Interviewer: The target is DUF1036 domain-containing protein, with this sequence: MLKFINQYPQKLAVTIMWYTPNCVDGGNWTKKGWWNLTPGQSAIVHGGDLSDVNRYWCYFAHAEDGAFWAGDVARQAPPRAFDWCEWTGSTDSTQIGYRIQDVGDHDDLNITLTS

The starting nanobody is: QVQLQESGGGLVQAGGSLRLSCAASGRTDRILAMGWYRQAPGKEREFVATILNVGTTVYADSVKGRFTISRDNAKNTVYLQMNSLKPEDTAVYYCAAVVGGYGIPRPDREEYYDYWGQGTQVTVSS

This is the structural model for those sequences.
């Protein structure tokens, strides 16, 4: 399972992207959000064994004070809940940068979001 | 490579308004935030405002309620609407952008901004 833990002093919004071959938009990844986490809250965002899906998982998070956890993989995300193929967008979606997380051969991972 | 070009600076009377623009060109597909800093003569450069791609806006306390940052996604352009201008707002205003990368960028920390414009002068007369 994949779990996010908010140890940042602000509310966070989290999105993940994971391998799902043959997505309907011609891509091979699914992106889903937003998990909203108050300070100290955690959430399980994916319940299955991680390395059975793929070695690499992606996430992006942002805080109300403007801090964000990002990486180099540019994709579109909307300002509301979504469950999309990786290349899907909308008229009000904006670009975010997904961070690549190597889960190795682990089935479970906790990602702690801190300062 | 990202190039940032500010425009809209000038001379304005106290209590007046001015709108700054910053157009981004080049590899704009990796921009995650754009913002404004300013530097008055003999002072350190200070944070003014930033807008994240996800829509979050952040303002320095000294401009909150008077300045509004906004973005036109179609034009890769960020705007700073400056109302109720004061002589202490006189400075060179710089556009800046955060591009990709790892870490935890903070809008009020200039070390996280990877690209900077050349600046535009704003002068507020009393």
């Amino acid at each position: 399972m994949l779990k996010f833990i908010n140890q940042y002093p602000q509310k966070l919004a989290v999105t993940i992207m994971w391998y799902t071959p043959n997505c309907v938009d011609g891509g091979n990844w699914t992106k889903k959000g937003w998990w909203n986490l108050t300070p100290g809250q955690s959430a399980i965002v994916h319940g299955g064994d991680l390395s059975d899906v793929n070695r690499y998982w992606c996430y992006f998070a942002h805080a109300e004070d403007g801090a964000f956890w990002a990486g180099d993989v540019a994709r579109q995300a909307p300002p509301r809940a979504f469950d999309w193929c990786e290349w899907t967008g909308s008229t009000d979606s904006t670009q975010i940068g997904y961070r690549i997380q190597d889960v190795g051969d682990h089935d479970d991972l906790n990602i702690t979001l801190t300062s | 490579q990202v190039q940032l070009q500010e425009s809209g600076g000038g001379l304005v009377q106290a209590g007046g308004s001015l709108r700054l623009s910053c157009a981004a060109s080049g590899r704009t597909d990796r921009i995650l935030a754009m913002g404004w800093y300013r530097q008055a003569p003999g002072k350190e450069r200070e944070f003014v405002a930033t807008i994240l791609n996800v829509g979050t806006t952040v303002y320095a306390d000294s401009v909150k309620g008077r300045f509004t940052i906004s973005r036109d996604n179609a034009k890769n352009t960020v705007y700073l609407q400056m109302n109720s201008l004061k002589p202490e707002d006189t400075a060179v205003y710089y556009c800046a952008a955060v591009v990709g990368g790892y870490g935890i960028p903070r809008p009020d920390r200039e070390e996280y901004y990877d690209y900077w414009g050349q600046g535009t002068q704003v002068t507020v007369s009393s």

Designer: All structures and binding outcomes here are computed predictions, not laboratory measurements.

Interviewer: Numbering each chain sequentially, what does P105R in the nanobody's CDR3 do?

Designer: The modelled interface improves greatly. Like proline, Arg105 rests against target Phe68, but it adds a hydrogen bond between their backbones. Proline has no amide hydrogen to donate, so removing it may matter more than adding a charge, though other contacts also shift. This variant becomes the parent.

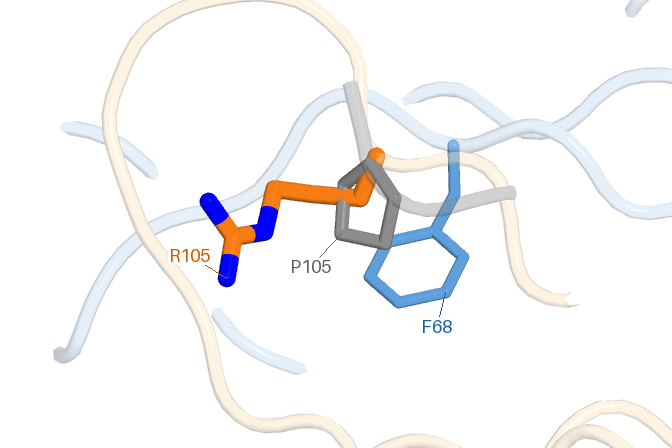
P105R beside target Phe68, with the old side chain gray, the new one orange and the target blue. The close-ups each come from a single predicted structure, whose polar contacts are dashed; the description keeps to bonds found in a majority of the models.

Interviewer: What about I104M, next door?

Designer: Binding is about as likely, by the model. Methionine keeps isoleucine's contacts with target Trp69 and Ser115 but loses Tyr8 and Ala67. New contacts elsewhere in the loop may compensate. The parent keeps Ile104.

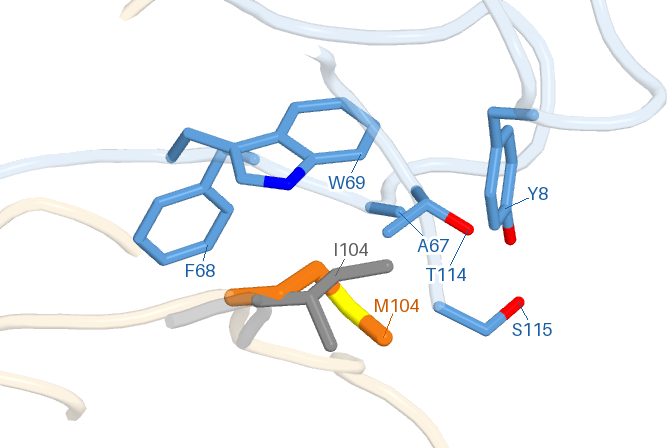
I104M among target Tyr8, Ala67, Trp69 and Ser115.

Interviewer: And L32F, in CDR1?

Designer: The modelled interface deteriorates. Leucine lies against target Phe68, Ile96 and Gly97. Phenylalanine also reaches Gln95, but binder Arg106 loses a hydrogen bond to target Ser115. The larger ring may disturb the fit, and leucine stays.

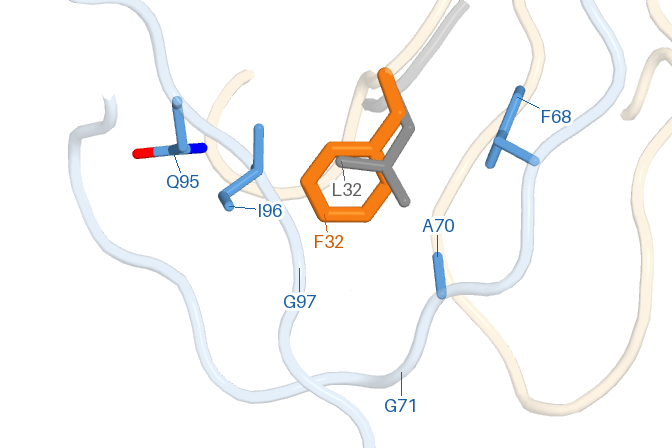
L32F with target Phe68, Gln95, Ile96 and Gly97.

Interviewer: How does P107R in CDR3 fare?

Designer: It is far less likely to bind, by the model. Either residue meets target Gly66, but binder Leu32 and Arg106 lose contacts with target Gly97 and Ser115, respectively. Proline's rigidity probably helps shape the loop here.

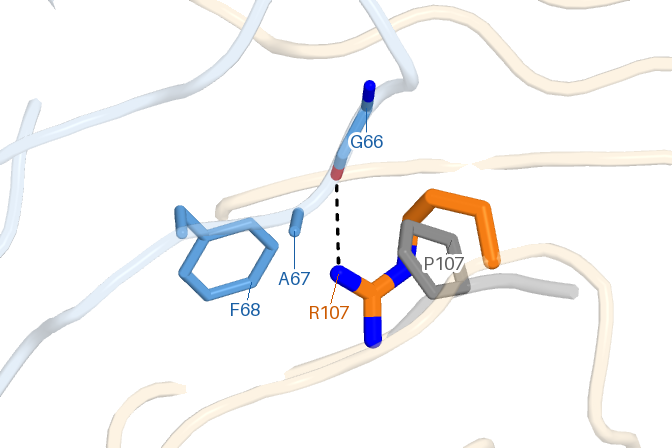
P107R near target Gly66, Ala67 and Phe68.

Interviewer: Back in CDR1, what happens with L32D?

Designer: The modelled interface deteriorates sharply. Aspartate keeps target Phe68 but gives up Ile96 and Gly97. A charged group is probably costly to bury on this nonpolar patch.

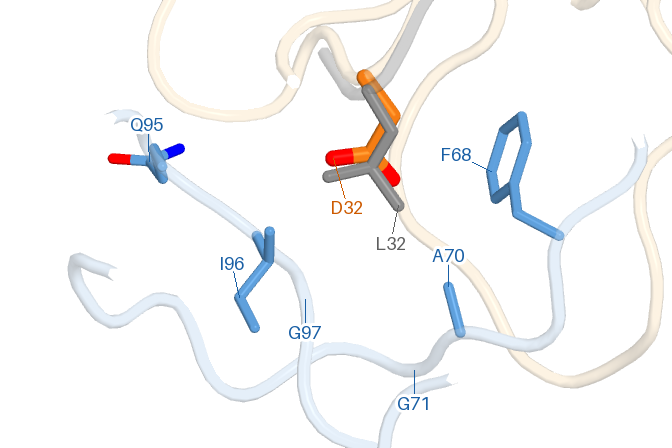
L32D facing target Phe68, Ile96 and Gly97.

Interviewer: What of L52Y, in CDR2?

Designer: By the model, binding becomes much less likely. Leucine fits against target Gly66 and Phe68, whereas the tyrosine variant cannot be placed reliably. Crowding is plausible, but there are no dependable contacts to confirm it.

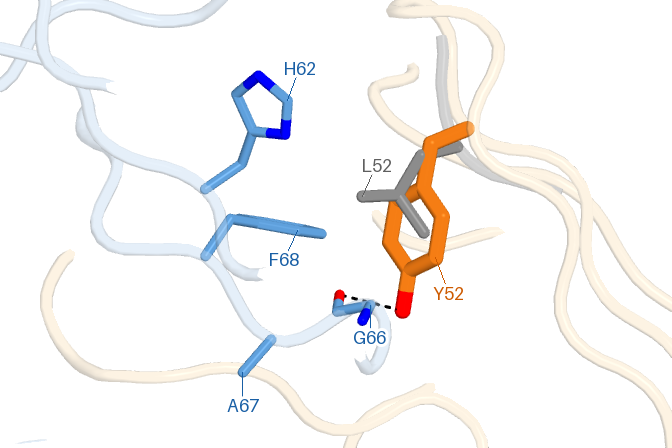
L52Y with target His62, Gly66 and Phe68.

Interviewer: And Y102D, in CDR3?

Designer: The modelled interface improves. Tyrosine leans on target Arg99, while aspartate forms a salt bridge with it. Pairing opposite charges likely explains the gain, and the change is carried forward.

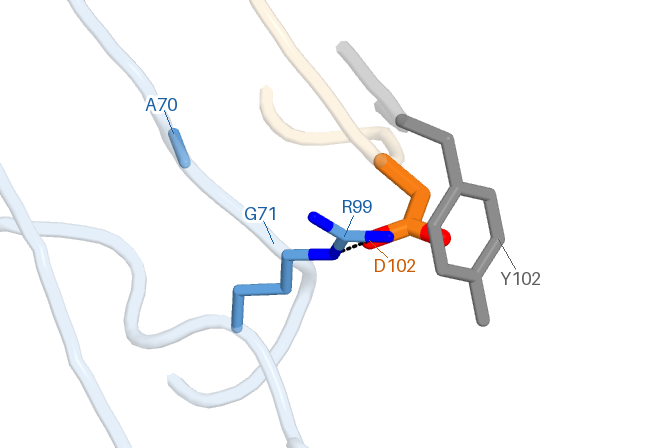
Y102D beside target Ala70, Gly71 and Arg99.

Interviewer: What does V54D do in CDR2?

Designer: The modelled interface holds level overall. Valine sits against target Phe60 and His62; aspartate only grazes His62 and Thr94, and binder Leu52 and Asn53 lose contacts too. Why these losses cost so little is unclear. The parent keeps valine.

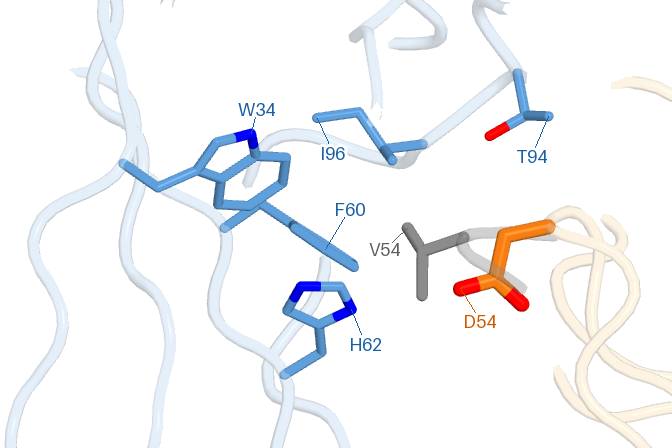
V54D among target Phe60, His62 and Thr94.

Interviewer: How about I104L?

Designer: It is no more or less likely to bind, by the model, so isoleucine stays. Like methionine, leucine holds target Trp69 and Ser115 while releasing Tyr8 and Ala67, suggesting that those latter contacts are dispensable.

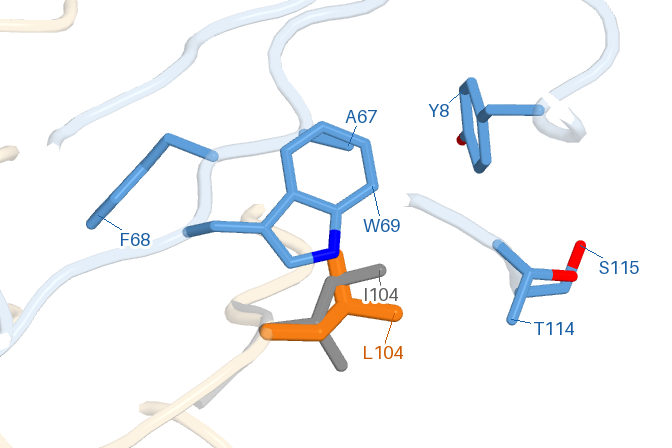
I104L with target Tyr8, Ala67, Trp69 and Ser115.

Interviewer: And R30Y, in CDR1?

Designer: The modelled interface is about as good as the parent's. Tyrosine still touches target Asp72 but cannot make arginine's salt bridge, which therefore seems to contribute little. The change is not kept.

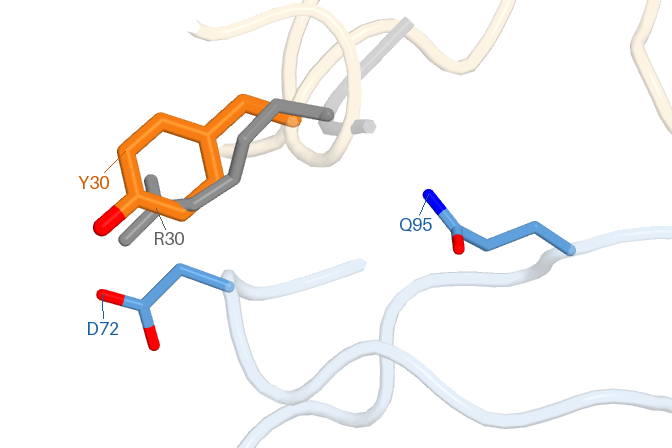
R30Y near target Asp72 and Gln95.

Interviewer: What comes of R106P, in CDR3?

Designer: The model makes it far less likely to bind. In this parent, arginine only brushes target Tyr8 and Ser115, and proline brushes Ala67. Such faint contacts explain little; proline may force an unsuitable backbone shape.

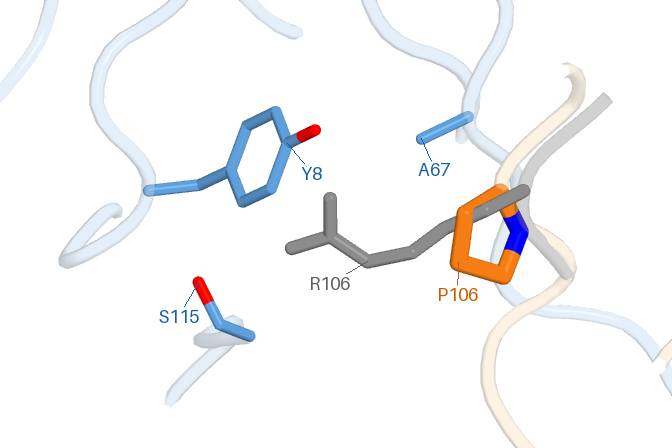
R106P beside target Tyr8, Ala67 and Ser115.

Interviewer: And V98F, earlier in that loop?

Designer: The modelled interface deteriorates badly. Both side chains contact target Phe68, so no lost partner accounts for it. There may be room for valine but not for an aromatic ring.

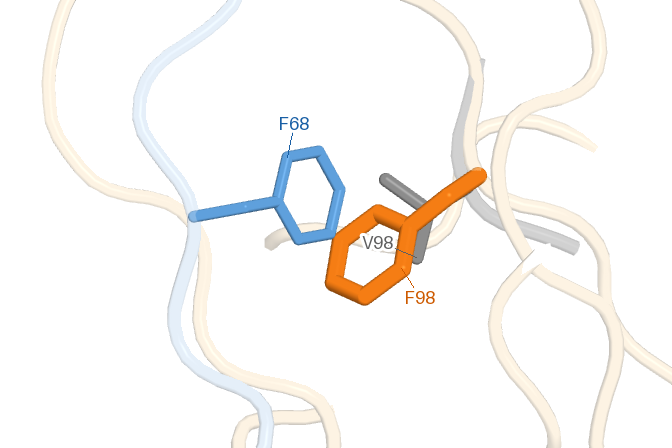
V98F next to target Phe68.

Interviewer: What does G103V do?

Designer: Binding is much less likely, by the model. Glycine lightly touches target Phe68, Trp69, Ala70 and Arg99. Valine no longer reaches Trp69, and binder Ile104 loses target Ser115. The loop may need glycine's small size or backbone freedom.

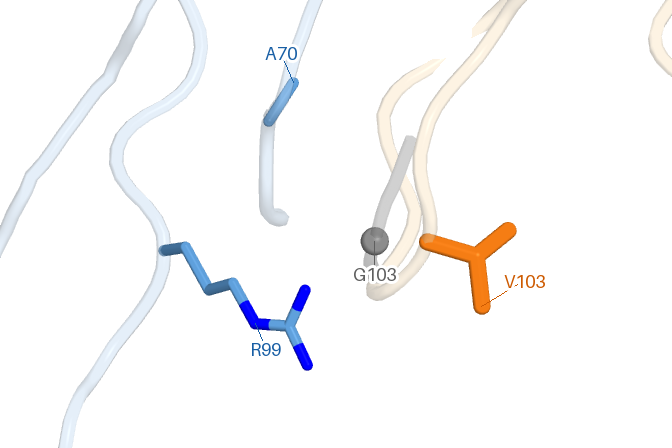
G103V with target Ala70 and Arg99.

Interviewer: How about G101K, also in CDR3?

Designer: This variant is more likely to bind, by the model, and becomes the parent. Glycine and lysine both just skim target Ala70 and Gly71, so direct contacts offer no explanation. Attraction to nearby target Asp72 is one possibility.

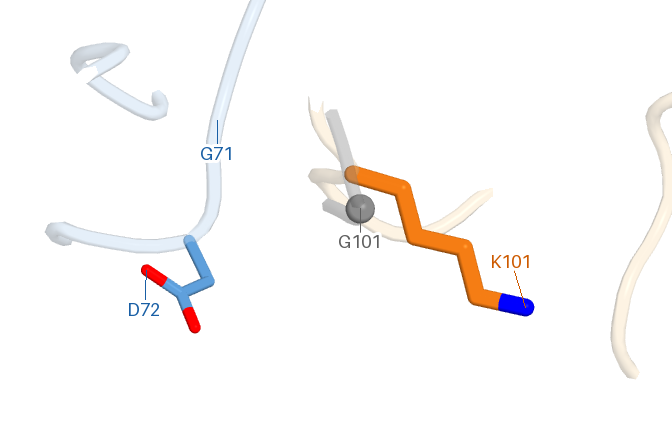
G101K near target Gly71 and Asp72.

Interviewer: And D102I, beside it?

Designer: The modelled interface deteriorates steeply. Both residues lie against target Arg99, and binder Pro107 loses its contact with target Phe68. Although aspartate shows no salt bridge in this parent, its negative charge probably still suits the arginine.

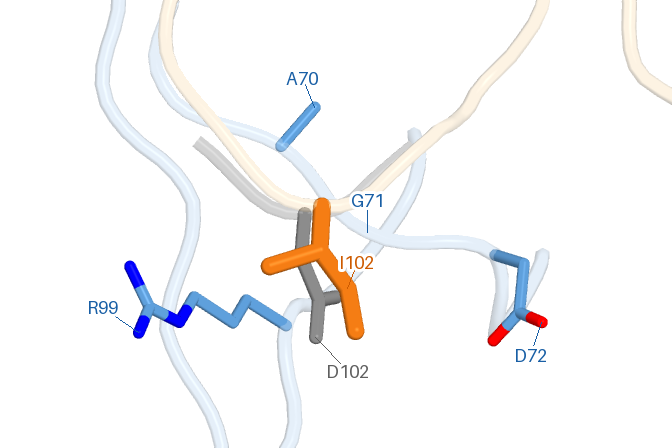
D102I among target Ala70, Gly71, Asp72 and Arg99.

Interviewer: What happens with R30I?

Designer: The likelihood of binding hardly moves, by the model. Arginine now makes only glancing contact with target Asp72, as isoleucine does with target Gln95. The position looks peripheral, and arginine stays.

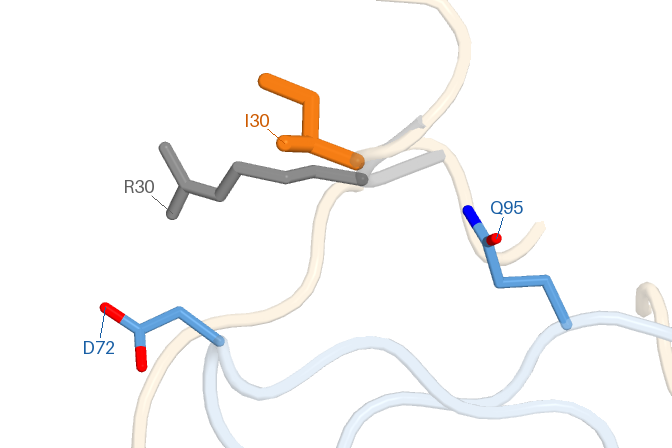
R30I with target Asp72 and Gln95.

Interviewer: And its neighbour, D29M?

Designer: The modelled interface neither improves nor deteriorates appreciably. Both residues hydrogen-bond to target Gln95 through the backbone, which presumably makes the side chain unimportant. The parent stands.

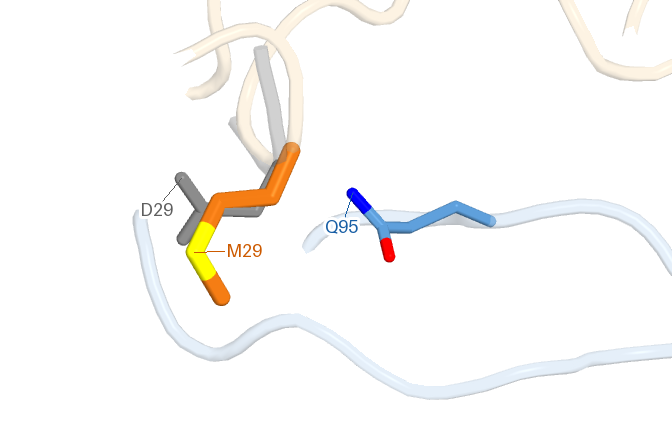
D29M beside target Gln95.

Interviewer: Which design is best overall?

Designer: The one carrying G101K/Y102D/P105R. By the model, it is far more likely to bind than the starting nanobody, and its interface is predicted with confidence. Its sequence is: QVQLQESGGGLVQAGGSLRLSCAASGRTDRILAMGWYRQAPGKEREFVATILNVGTTVYADSVKGRFTISRDNAKNTVYLQMNSLKPEDTAVYYCAAVVGKDGIRRPDREEYYDYWGQGTQVTVSS

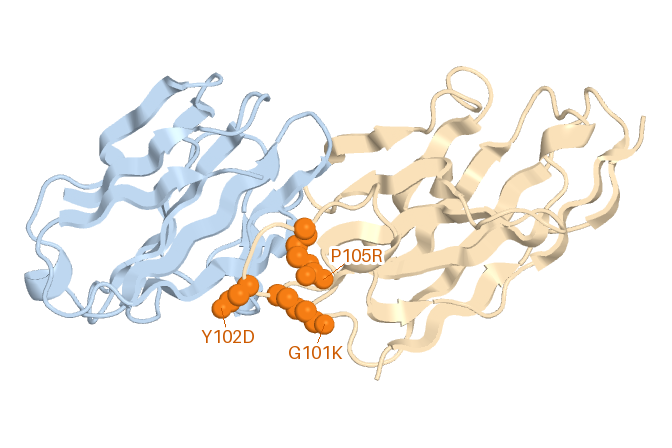
The whole final complex, with the target pale blue, the binder pale orange and the side chains changed by G101K/Y102D/P105R as orange spheres.

Interviewer: So what does this target want from a binder?

Designer: The predictions favor compact nonpolar side chains around target Phe68, supplied by binder Leu32, Leu52, Val98 and Pro107. They also favor a CDR3 that pairs backbone to backbone with the target: in the final design, binder Arg105 bonds to target Phe68, and binder Gly103 to target Ala70. Aspartate is preferred at binder position 102, facing target Arg99, and lysine beats glycine at 101.

At binder position 104, isoleucine, leucine and methionine serve about equally against target Trp69. Binder positions 29, 30 and 54 tolerate the changes tried.

The predictions argue against aromatic rings at binder positions 32, 52 and 98, aspartate at 32, isoleucine at 102 and valine at 103. Proline depends on its exact place in the loop: it is disfavored at 105 and 106, yet strongly preferred to arginine at 107.